Mutations in an antibody Fv designed against a Ner DNA-binding domain

The target was a Ner winged helix-turn-helix DNA-binding domain-containing protein from Rhodobacterales, possibly represented here by a single domain. The site combined helical and loop residues near both ends of its sequence and was rich in charged side chains. All structures and binding effects were predicted computationally, and none was measured.

Target sequence: MLDQNRHKEIKRRLRECGTSITQIARDIGKDQSTVTIVSQGHRKSDPIQRAIAERLGTTAEALFPERYKEENG

Starting Fv: VH: QVQLVQSGSEVKKPGASVKVSCKASGYTFTKSAISWVRQAPGQGLEWMGWIYPYNGNTKYGNNLQGRVTVTTDTSTATAYMEVRSLTSDDTAVYYCARGGSRYRAFSMAVWGQGTLVTVSS VL: DVVMTQSPLSLPVTLGQPASISCRSSQSLSFLGRNTYLNWFQQRPGQSPRRLIYKASNRSSGVPDRFSGSGSGTTFTLKISRVEAEDVGIYYCMQSFHYPLTFGQGTKVEIK

Predicted complex (target, then binder):
Amino acid sequence: MLDQNRHKEIKRRLRECGTSITQIARDIGKDQSTVTIVSQGHRKSDPIQRAIAERLGTTAEALFPERYKEENG
Amino acid sequence: QVQLVQSGSEVKKPGASVKVSCKASGYTFTKSAISWVRQAPGQGLEWMGWIYPYNGNTKYGNNLQGRVTVTTDTSTATAYMEVRSLTSDDTAVYYCARGGSRYRAFSMAVWGQGTLVTVSS
Amino acid sequence: DVVMTQSPLSLPVTLGQPASISCRSSQSLSFLGRNTYLNWFQQRPGQSPRRLIYKASNRSSGVPDRFSGSGSGTTFTLKISRVEAEDVGIYYCMQSFHYPLTFGQGTKVEIK
């Protein structure tokens, strides 16, 4: 399902870091729309989720916790 | 049962390099990142970096960047950490630790037993 | 780097009494106030660290229920409801939200 608050905050923080979804898409060789729908919650993509998280200095599981689960260890 | 078993202690001279191994068992090696953490005698914990064996991605801490390389060998389920250009300030116990999920590299749910590296002239 | 500040650094305790350790981060450890990426570790004398708490309040498997974690934002607390002799050691908080990962200075718990 969509998470509009997460998507808006991702865009805001990317802007603060001097980048954007458009720039991430260029950097990783994907269409802007593909990165956008992952950020919005319409699609899961491990590589795209990691790329977004990396630019924000955090982990994919912190940004997209519902797409990863704690494994006992 | 998840285990991380590290290589034995080492004594090195300044300027040398050390490579510590961390053999994983009890889980699918490529599913979780391995972090490396060190502890100087009587001191606290310092995160050195991590590697995600699935794709080889790494991140390093700020204080050791450039002298530290982490790698894996998926055929033996073993992670390695190398520190180059050793000084006496690098004397520490070095730990490997596994995250709780493939992208929870930093939870450090399971730890190796530690490897003492002593650097003395 | 996110600074993690523990208080106290030395904590003499009486067996059977509660103990409390604080940890403060220089930055928020959550995204949108959701999960909080603050971890607690115990290091008994001569041993490897052991994870006690992850995501601020979740006990790791095998950790006794006398250990609990709480807090949000930038202030966090580890509590031991009844200290036992085996709880002697050094306790570290660690944030796992920002690169680089950073630990607190440690809190040495010892029986007085």
């Amino acid at each position: 399902m969509l998470d509009q608050n997460r998507h808006k905050e991702i865009k805001r923080r990317l802007r603060e870091c001097g980048t954007s979804i458009t720039q991430i898409a260029r950097d990783i060789g994907k269409d802007q729309s593909t990165v956008t729908i992952v950020s919005q919650g319409h699609r899961k993509s491990d590589p795209i989720q990691r790329a977004i998280a990396e630019r924000l200095g955090t982990t994919a599981e912190a940004l997209f916790p519902e797409r990863y689960k704690e494994e006992n260890g | 049962q998840v285990q991380l078993v590290q290589s034995g202690s080492e004594v090195k001279k300044p300027g040398a390099s050390v490579k510590v191994s961390c053999k994983a068992s009890g889980y699918t090696f490529t599913k979780s990142a391995i972090s490396w953490v060190r502890q100087a005698p009587g001191q606290g914990l310092e995160w050195m970096g991590w590697i995600y064996p699935y794709n080889g991605n790494t991140k390093y801490g700020n204080n050791l960047q450039g002298r530290v390389t982490v790698t894996t060998d998926t055929s033996t389920a073993t992670a390695y950490m190398e520190v180059r250009s050793l000084t006496s300030d690098d004397t520490a116990v070095y730990y490997c630790a596994r995250g709780g999920s493939r992208y929870r590299a930093f939870s450090m749910a399971v730890w190796g037993q530690g490897t003492l590296v002593t650097v003395s002239s | 780097d996110v600074v993690m500040t523990q208080s106290p650094l030395s904590l003499p305790v009486t067996l059977g009494q509660p103990a409390s350790i604080s940890c403060r981060s220089s930055q928020s450890l959550s995204f949108l106030g959701r999960n909080t990426y603050l971890n607690w570790f115990q290091q008994r004398p001569g041993q490897s660290p052991r994870r006690l708490i992850y995501k601020a309040s979740n006990r790791s498997s095998g950790v006794p229920d006398r250990f609990s974690g709480s807090g949000s934002g930038t202030t966090f607390t580890l509590k031991i409801s009844r200290v036992e002799a085996e709880d002697v050691g050094i306790y570290y908080c660690m944030q796992s939200f920002h690169y680089p990962l950073t630990f607190g200075q440690g809190t040495k718990v010892e029986i007085k």

Numbering is sequential along each chain rather than by an antibody scheme. Residues marked heavy or light belong to the Fv. Each trial was compared with the baseline, the best design up to that point.

Trial 1. Light F31Y/R34I made predicted binding much weaker, and the complex could not be modelled reliably. In CDR-L1, light Phe31 had packed against target Arg6, Glu9, Arg13 and Leu63, while light Arg34 had formed a salt bridge with target Asp3, close to the like charge of target Arg6. The added hydroxyl, the lost charge or both could have been responsible.

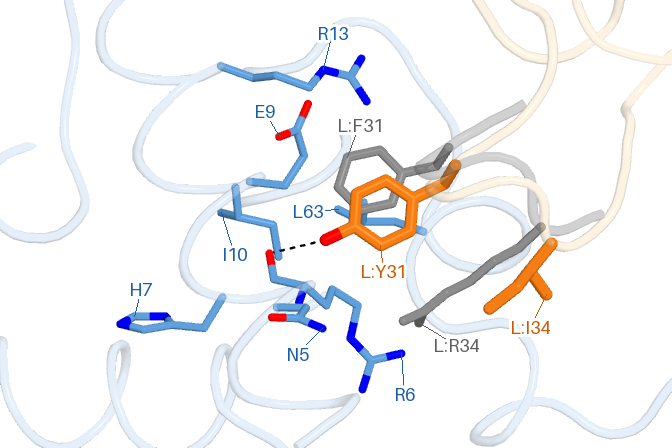
Light F31Y/R34I near target Arg6, Glu9, Arg13 and Leu63, with old side chains gray, new ones orange and target residues blue. In every panel, a dashed line is a polar contact in that particular model; the discussion ignores those that don't recur across predictions.

Trial 2. With light L32I/F97L, predicted binding was far weaker and the pose uncertain. Light Leu32 had rested on target Asn5, Arg6 and Glu9, and light Phe97 of CDR-L3 on target Thr58 and Ala62. Both replacements were hydrophobic, suggesting that shape mattered at one or both positions.

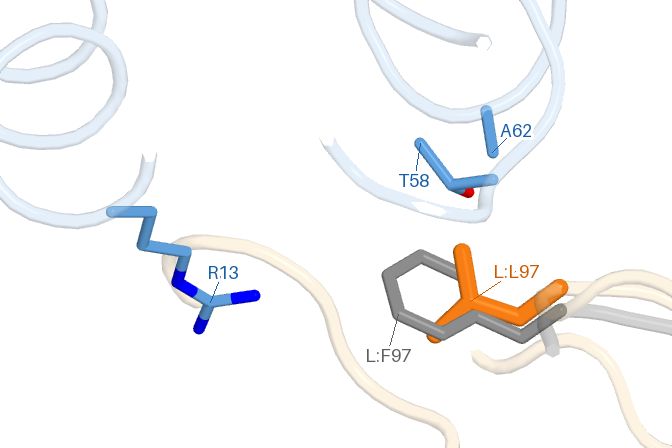
Light F97L with target Arg13, Thr58 and Ala62.

Trial 3. Heavy G99S/R104S, in CDR-H3, left predicted binding about the same and was not kept. Heavy position 99 made no steady contact as either residue. Heavy Arg104 had formed salt bridges with target Glu61 and Glu70, whereas serine only grazed target Arg50, Glu61 and Tyr68. New packing of heavy Arg102 on target Glu71 may have compensated.

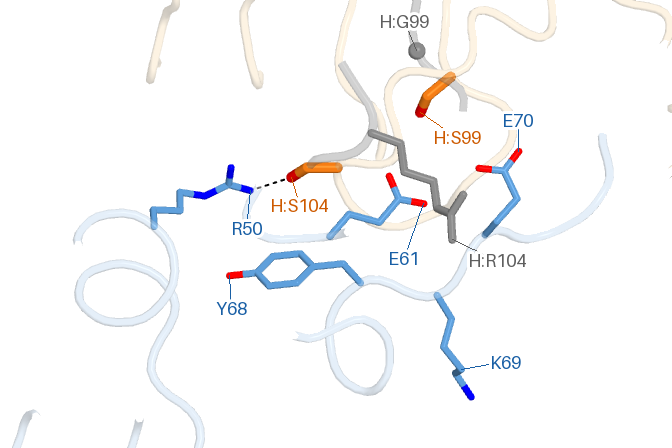
Heavy G99S/R104S with target Arg50, Glu61, Tyr68 and Glu70.

Trial 4. Heavy F106H/light L101Y gave stronger predicted binding and became the baseline. Heavy Phe106 had packed on target Thr59; histidine instead hydrogen-bonded to target Glu61. Light Tyr101 brushed target Thr59, where leucine had made no steady contact, and light Phe31 also reached target Ile10. A polar ring plausibly suited the nearby carboxylate, but neither mutation was tested alone.

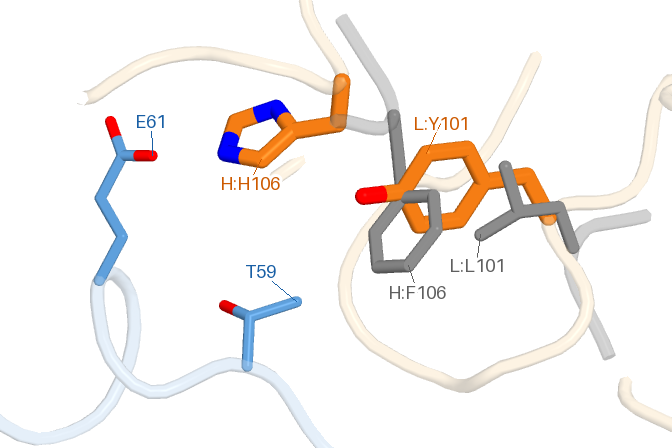
Heavy F106H/light L101Y with target Thr59 and Glu61.

Trial 5. Predicted binding was weaker with heavy R104D. The arginine had packed on target Glu61 and paired with target Glu70, but aspartate held no steady contact. Since serine had been tolerated in trial 3, a negative charge near these glutamates was a likelier cause than loss of arginine alone.

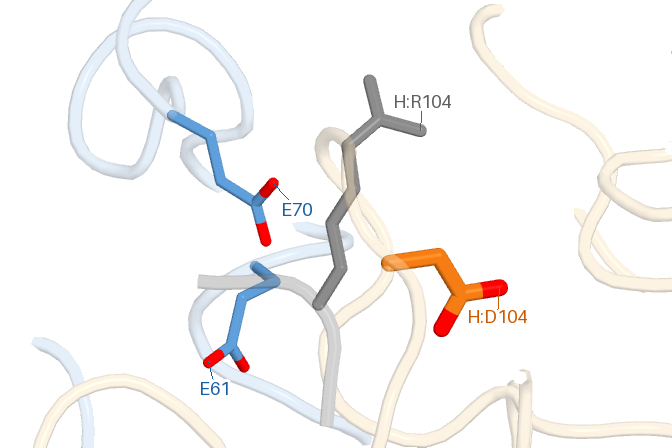
Heavy R104D with target Glu61 and Glu70.

Trial 6. Heavy Y103I/light F31Y led to much weaker predicted binding, with no dependable pose. Heavy Tyr103 had packed on target Tyr68, an aromatic pairing that isoleucine could not reproduce. However, light F31Y had also been present in trial 1, so the loss could not be assigned to the heavy chain.

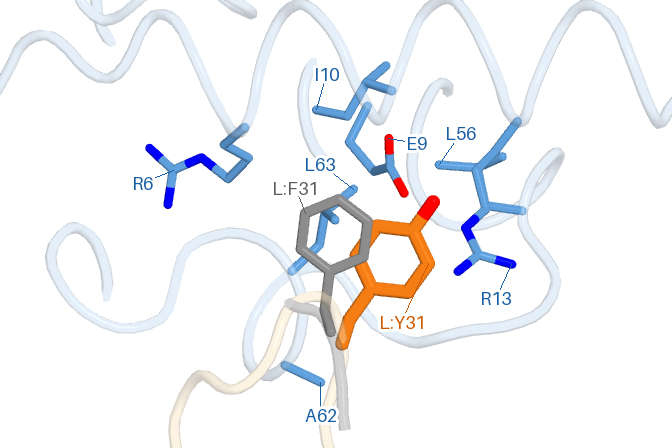
Light F31Y with target Arg6, Glu9, Ile10, Arg13 and Leu63.

Trial 7. Heavy G100K made no appreciable difference to predicted binding, and the baseline stood. Glycine had only skimmed target Glu70. Lysine packed on target Glu70 and Gly73 and made a backbone-to-backbone hydrogen bond with target Glu71. Extra contact with this probably flexible tail appeared to be worth little.

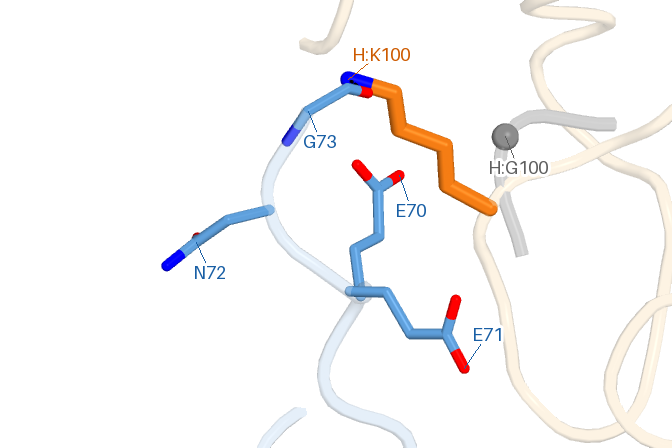
Heavy G100K with target Glu70, Glu71 and Gly73.

Trial 8. Light F31V alone sufficed for far weaker predicted binding, and the Fv could not be placed with confidence. The phenyl ring had bridged two target helices, touching Arg6, Glu9, Ile10 and Arg13 on one and Leu63 on the other. Valine was presumably too short to span them.

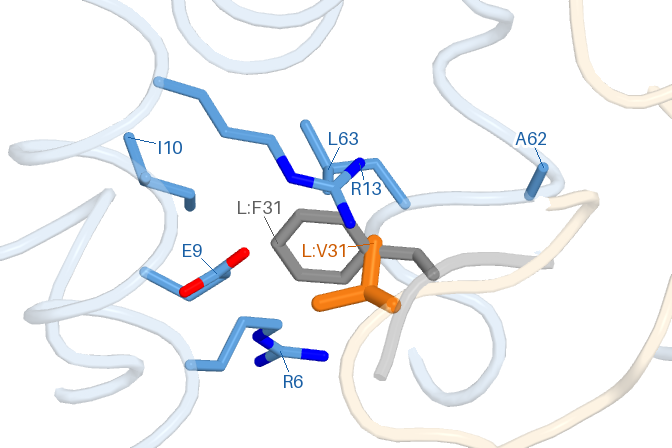
Light F31V with target Arg6, Glu9, Ile10, Arg13 and Leu63.

Trial 9. Much weaker predicted binding followed light L32H, and no reliable pose emerged. Leucine had lain against target Arg6 and Glu9. Charged residues can offer their aliphatic stems as a packing surface, which a rigid, polar imidazole may have matched poorly.

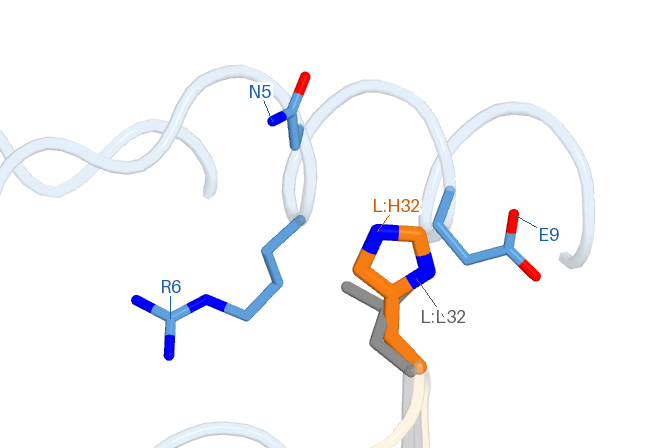
Light L32H with target Asn5, Arg6 and Glu9.

Trial 10. For light F97Q, predicted binding was far weaker and the complex was poorly defined. Light Phe97 had covered target Thr58 and Ala62 while its backbone hydrogen-bonded to the threonine. Glutamine could in principle keep that bond, so the likelier deficit was the broad nonpolar ring.

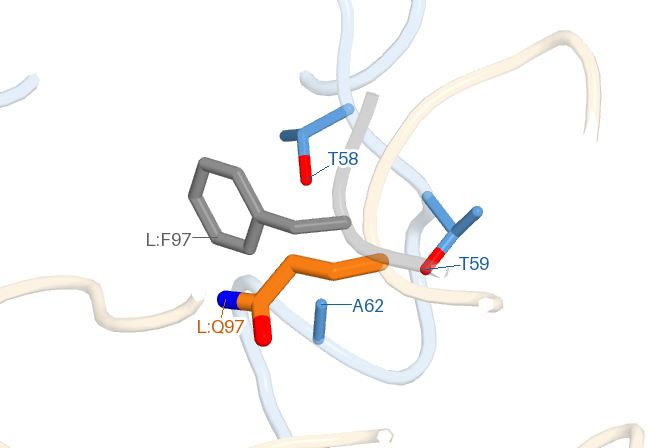
Light F97Q with target Thr58, Thr59 and Ala62.

Trial 11. Light Y99I, in CDR-L3, produced stronger predicted binding and was carried forward. The backbone-to-backbone hydrogen bond with target Gly57 persisted, and packing shifted from target Thr58 and Thr59 to Gly57 and Thr58. Light Leu32 also regained contact with target Asn5. The compact side chain may have seated better against this loop.

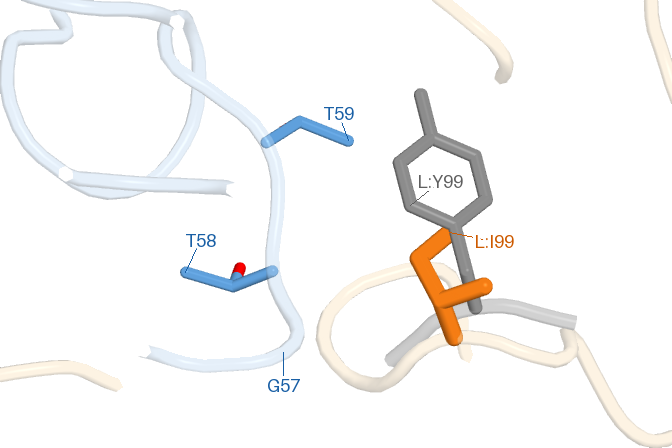
Light Y99I with target Gly57, Thr58 and Thr59.

Trial 12. Light H98T resulted in weaker predicted binding. Both histidine and threonine made only marginal contact with target Gly57, but neighbouring light Ile99 lost its hydrogen bond and packing there. Light Leu32 also left target Asn5, although light Tyr37 gained packing on target Glu61. The histidine may have helped hold CDR-L3 in shape.

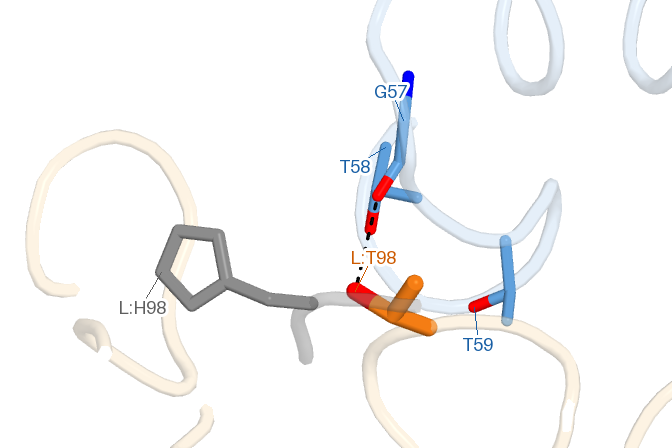
Light H98T with target Gly57, Thr58 and Thr59.

Trial 13. Predicted binding became stronger with heavy Y52R, in CDR-H2, which joined the baseline. Tyrosine had packed on target Arg50; arginine formed a salt bridge with target Glu61, despite lying near that like charge. Heavy Tyr103 and Arg104 both gained packing on target Glu61, and heavy Arg104 hydrogen-bonded to its backbone and no longer sat close to target Arg50. The contacts gathered around the glutamate probably outweighed any repulsion.

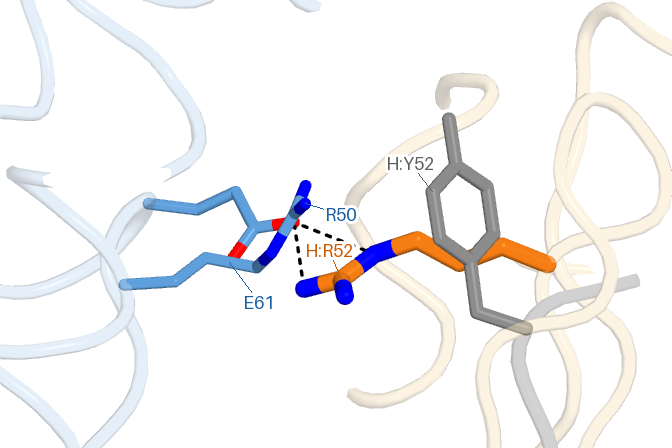
Heavy Y52R with target Arg50 and Glu61.

Trial 14. Light F31Y, this time alone, gave much weaker predicted binding. Tyrosine kept target Arg13 and Leu63 but lost Arg6, Glu9 and Ile10, and heavy Arg98 lost its salt bridge with target Glu71. The hydroxyl seemingly did not fit where the ring tip had been, which may also have contributed to trials 1 and 6.

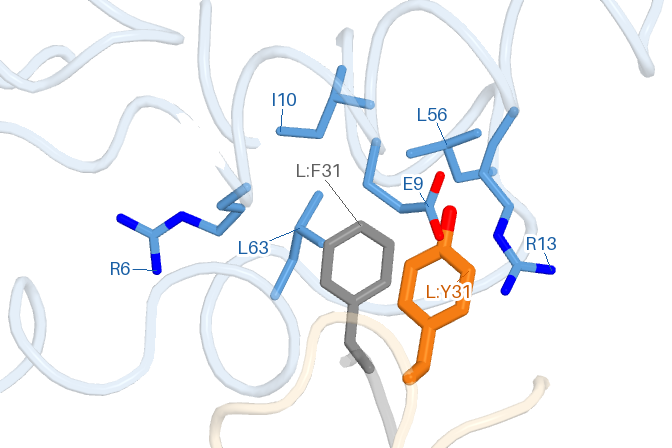
Light F31Y with target Arg6, Glu9, Ile10, Arg13 and Leu63.

Trial 15. After heavy R98L, in CDR-H3, predicted binding was essentially unchanged, and the mutation was not retained. The salt bridge with target Glu71 disappeared, and leucine made no steady contact. Heavy Tyr103 left target Glu61, while heavy Tyr54 gained a hydrogen bond to target Arg50. Either these changes balanced or the tail salt bridge contributed little.

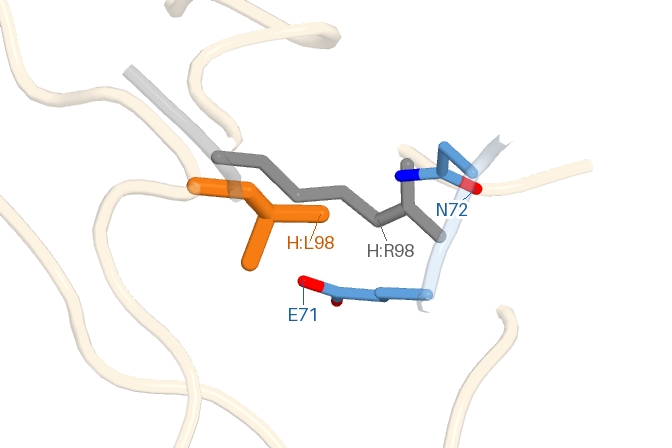
Heavy R98L with target Glu71 and Asn72.

Trial 16. Light K55F/F97V yielded far weaker predicted binding. In CDR-L2, phenylalanine made no steady contact where light Lys55 had paired with target Glu70. Light Val97 kept the backbone hydrogen bond to target Thr58 but no longer packed on it or on target Ala62. Light Phe31 shifted from target Arg6 and Glu9 toward Thr58, among other rearrangements. The result was consistent with trial 10, although the two mutations were not separated.

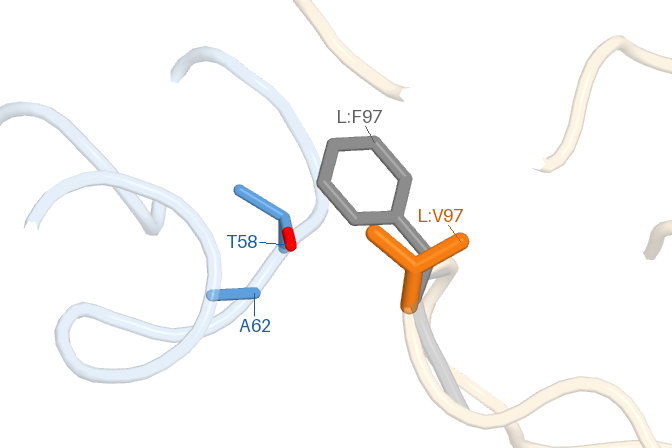
Light F97V with target Thr58 and Ala62.

The best design was that of trial 13, carrying heavy Y52R/F106H and light Y99I/L101Y. Its predicted binding was far stronger than that of the starting Fv, and its interface was modelled with confidence, although the hydrogen bond from heavy His106 was no longer among the main contacts.

Final Fv: VH: QVQLVQSGSEVKKPGASVKVSCKASGYTFTKSAISWVRQAPGQGLEWMGWIRPYNGNTKYGNNLQGRVTVTTDTSTATAYMEVRSLTSDDTAVYYCARGGSRYRAHSMAVWGQGTLVTVSS VL: DVVMTQSPLSLPVTLGQPASISCRSSQSLSFLGRNTYLNWFQQRPGQSPRRLIYKASNRSSGVPDRFSGSGSGTTFTLKISRVEAEDVGIYYCMQSFHIPYTFGQGTKVEIK

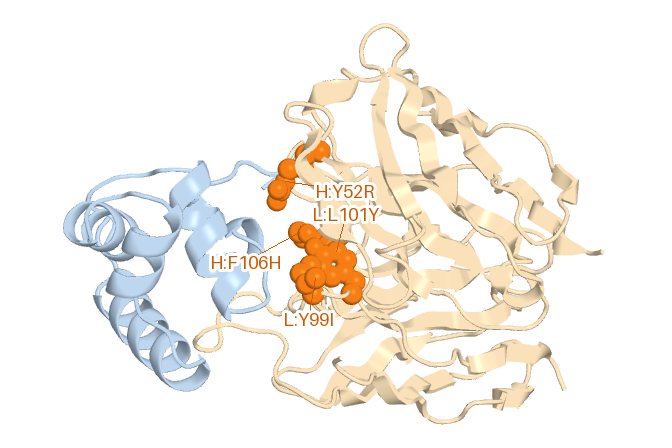
The final complex, with the target pale blue, the Fv pale orange and side chains differing from the start as orange spheres.

The predictions favored an interface carried by closely fitted nonpolar light-chain residues: phenylalanine at light 31 between the target Arg6–Arg13 helix and Leu63, leucine at light 32 against target Arg6 and Glu9, and phenylalanine at light 97 over target Thr58 and Ala62. At the target Gly57 loop they favored a compact isoleucine at light 99, with its backbone hydrogen bond intact and light His98 beside it. Around target Glu61 they favored arginine at heavy 52, and heavy His106 together with light Tyr101. Contacts from heavy 98 and 100 to the acidic tail appeared to matter little. The changes to avoid were smaller or more polar side chains at the three nonpolar anchors, even a single added hydroxyl at light 31, and a negative charge at heavy 104.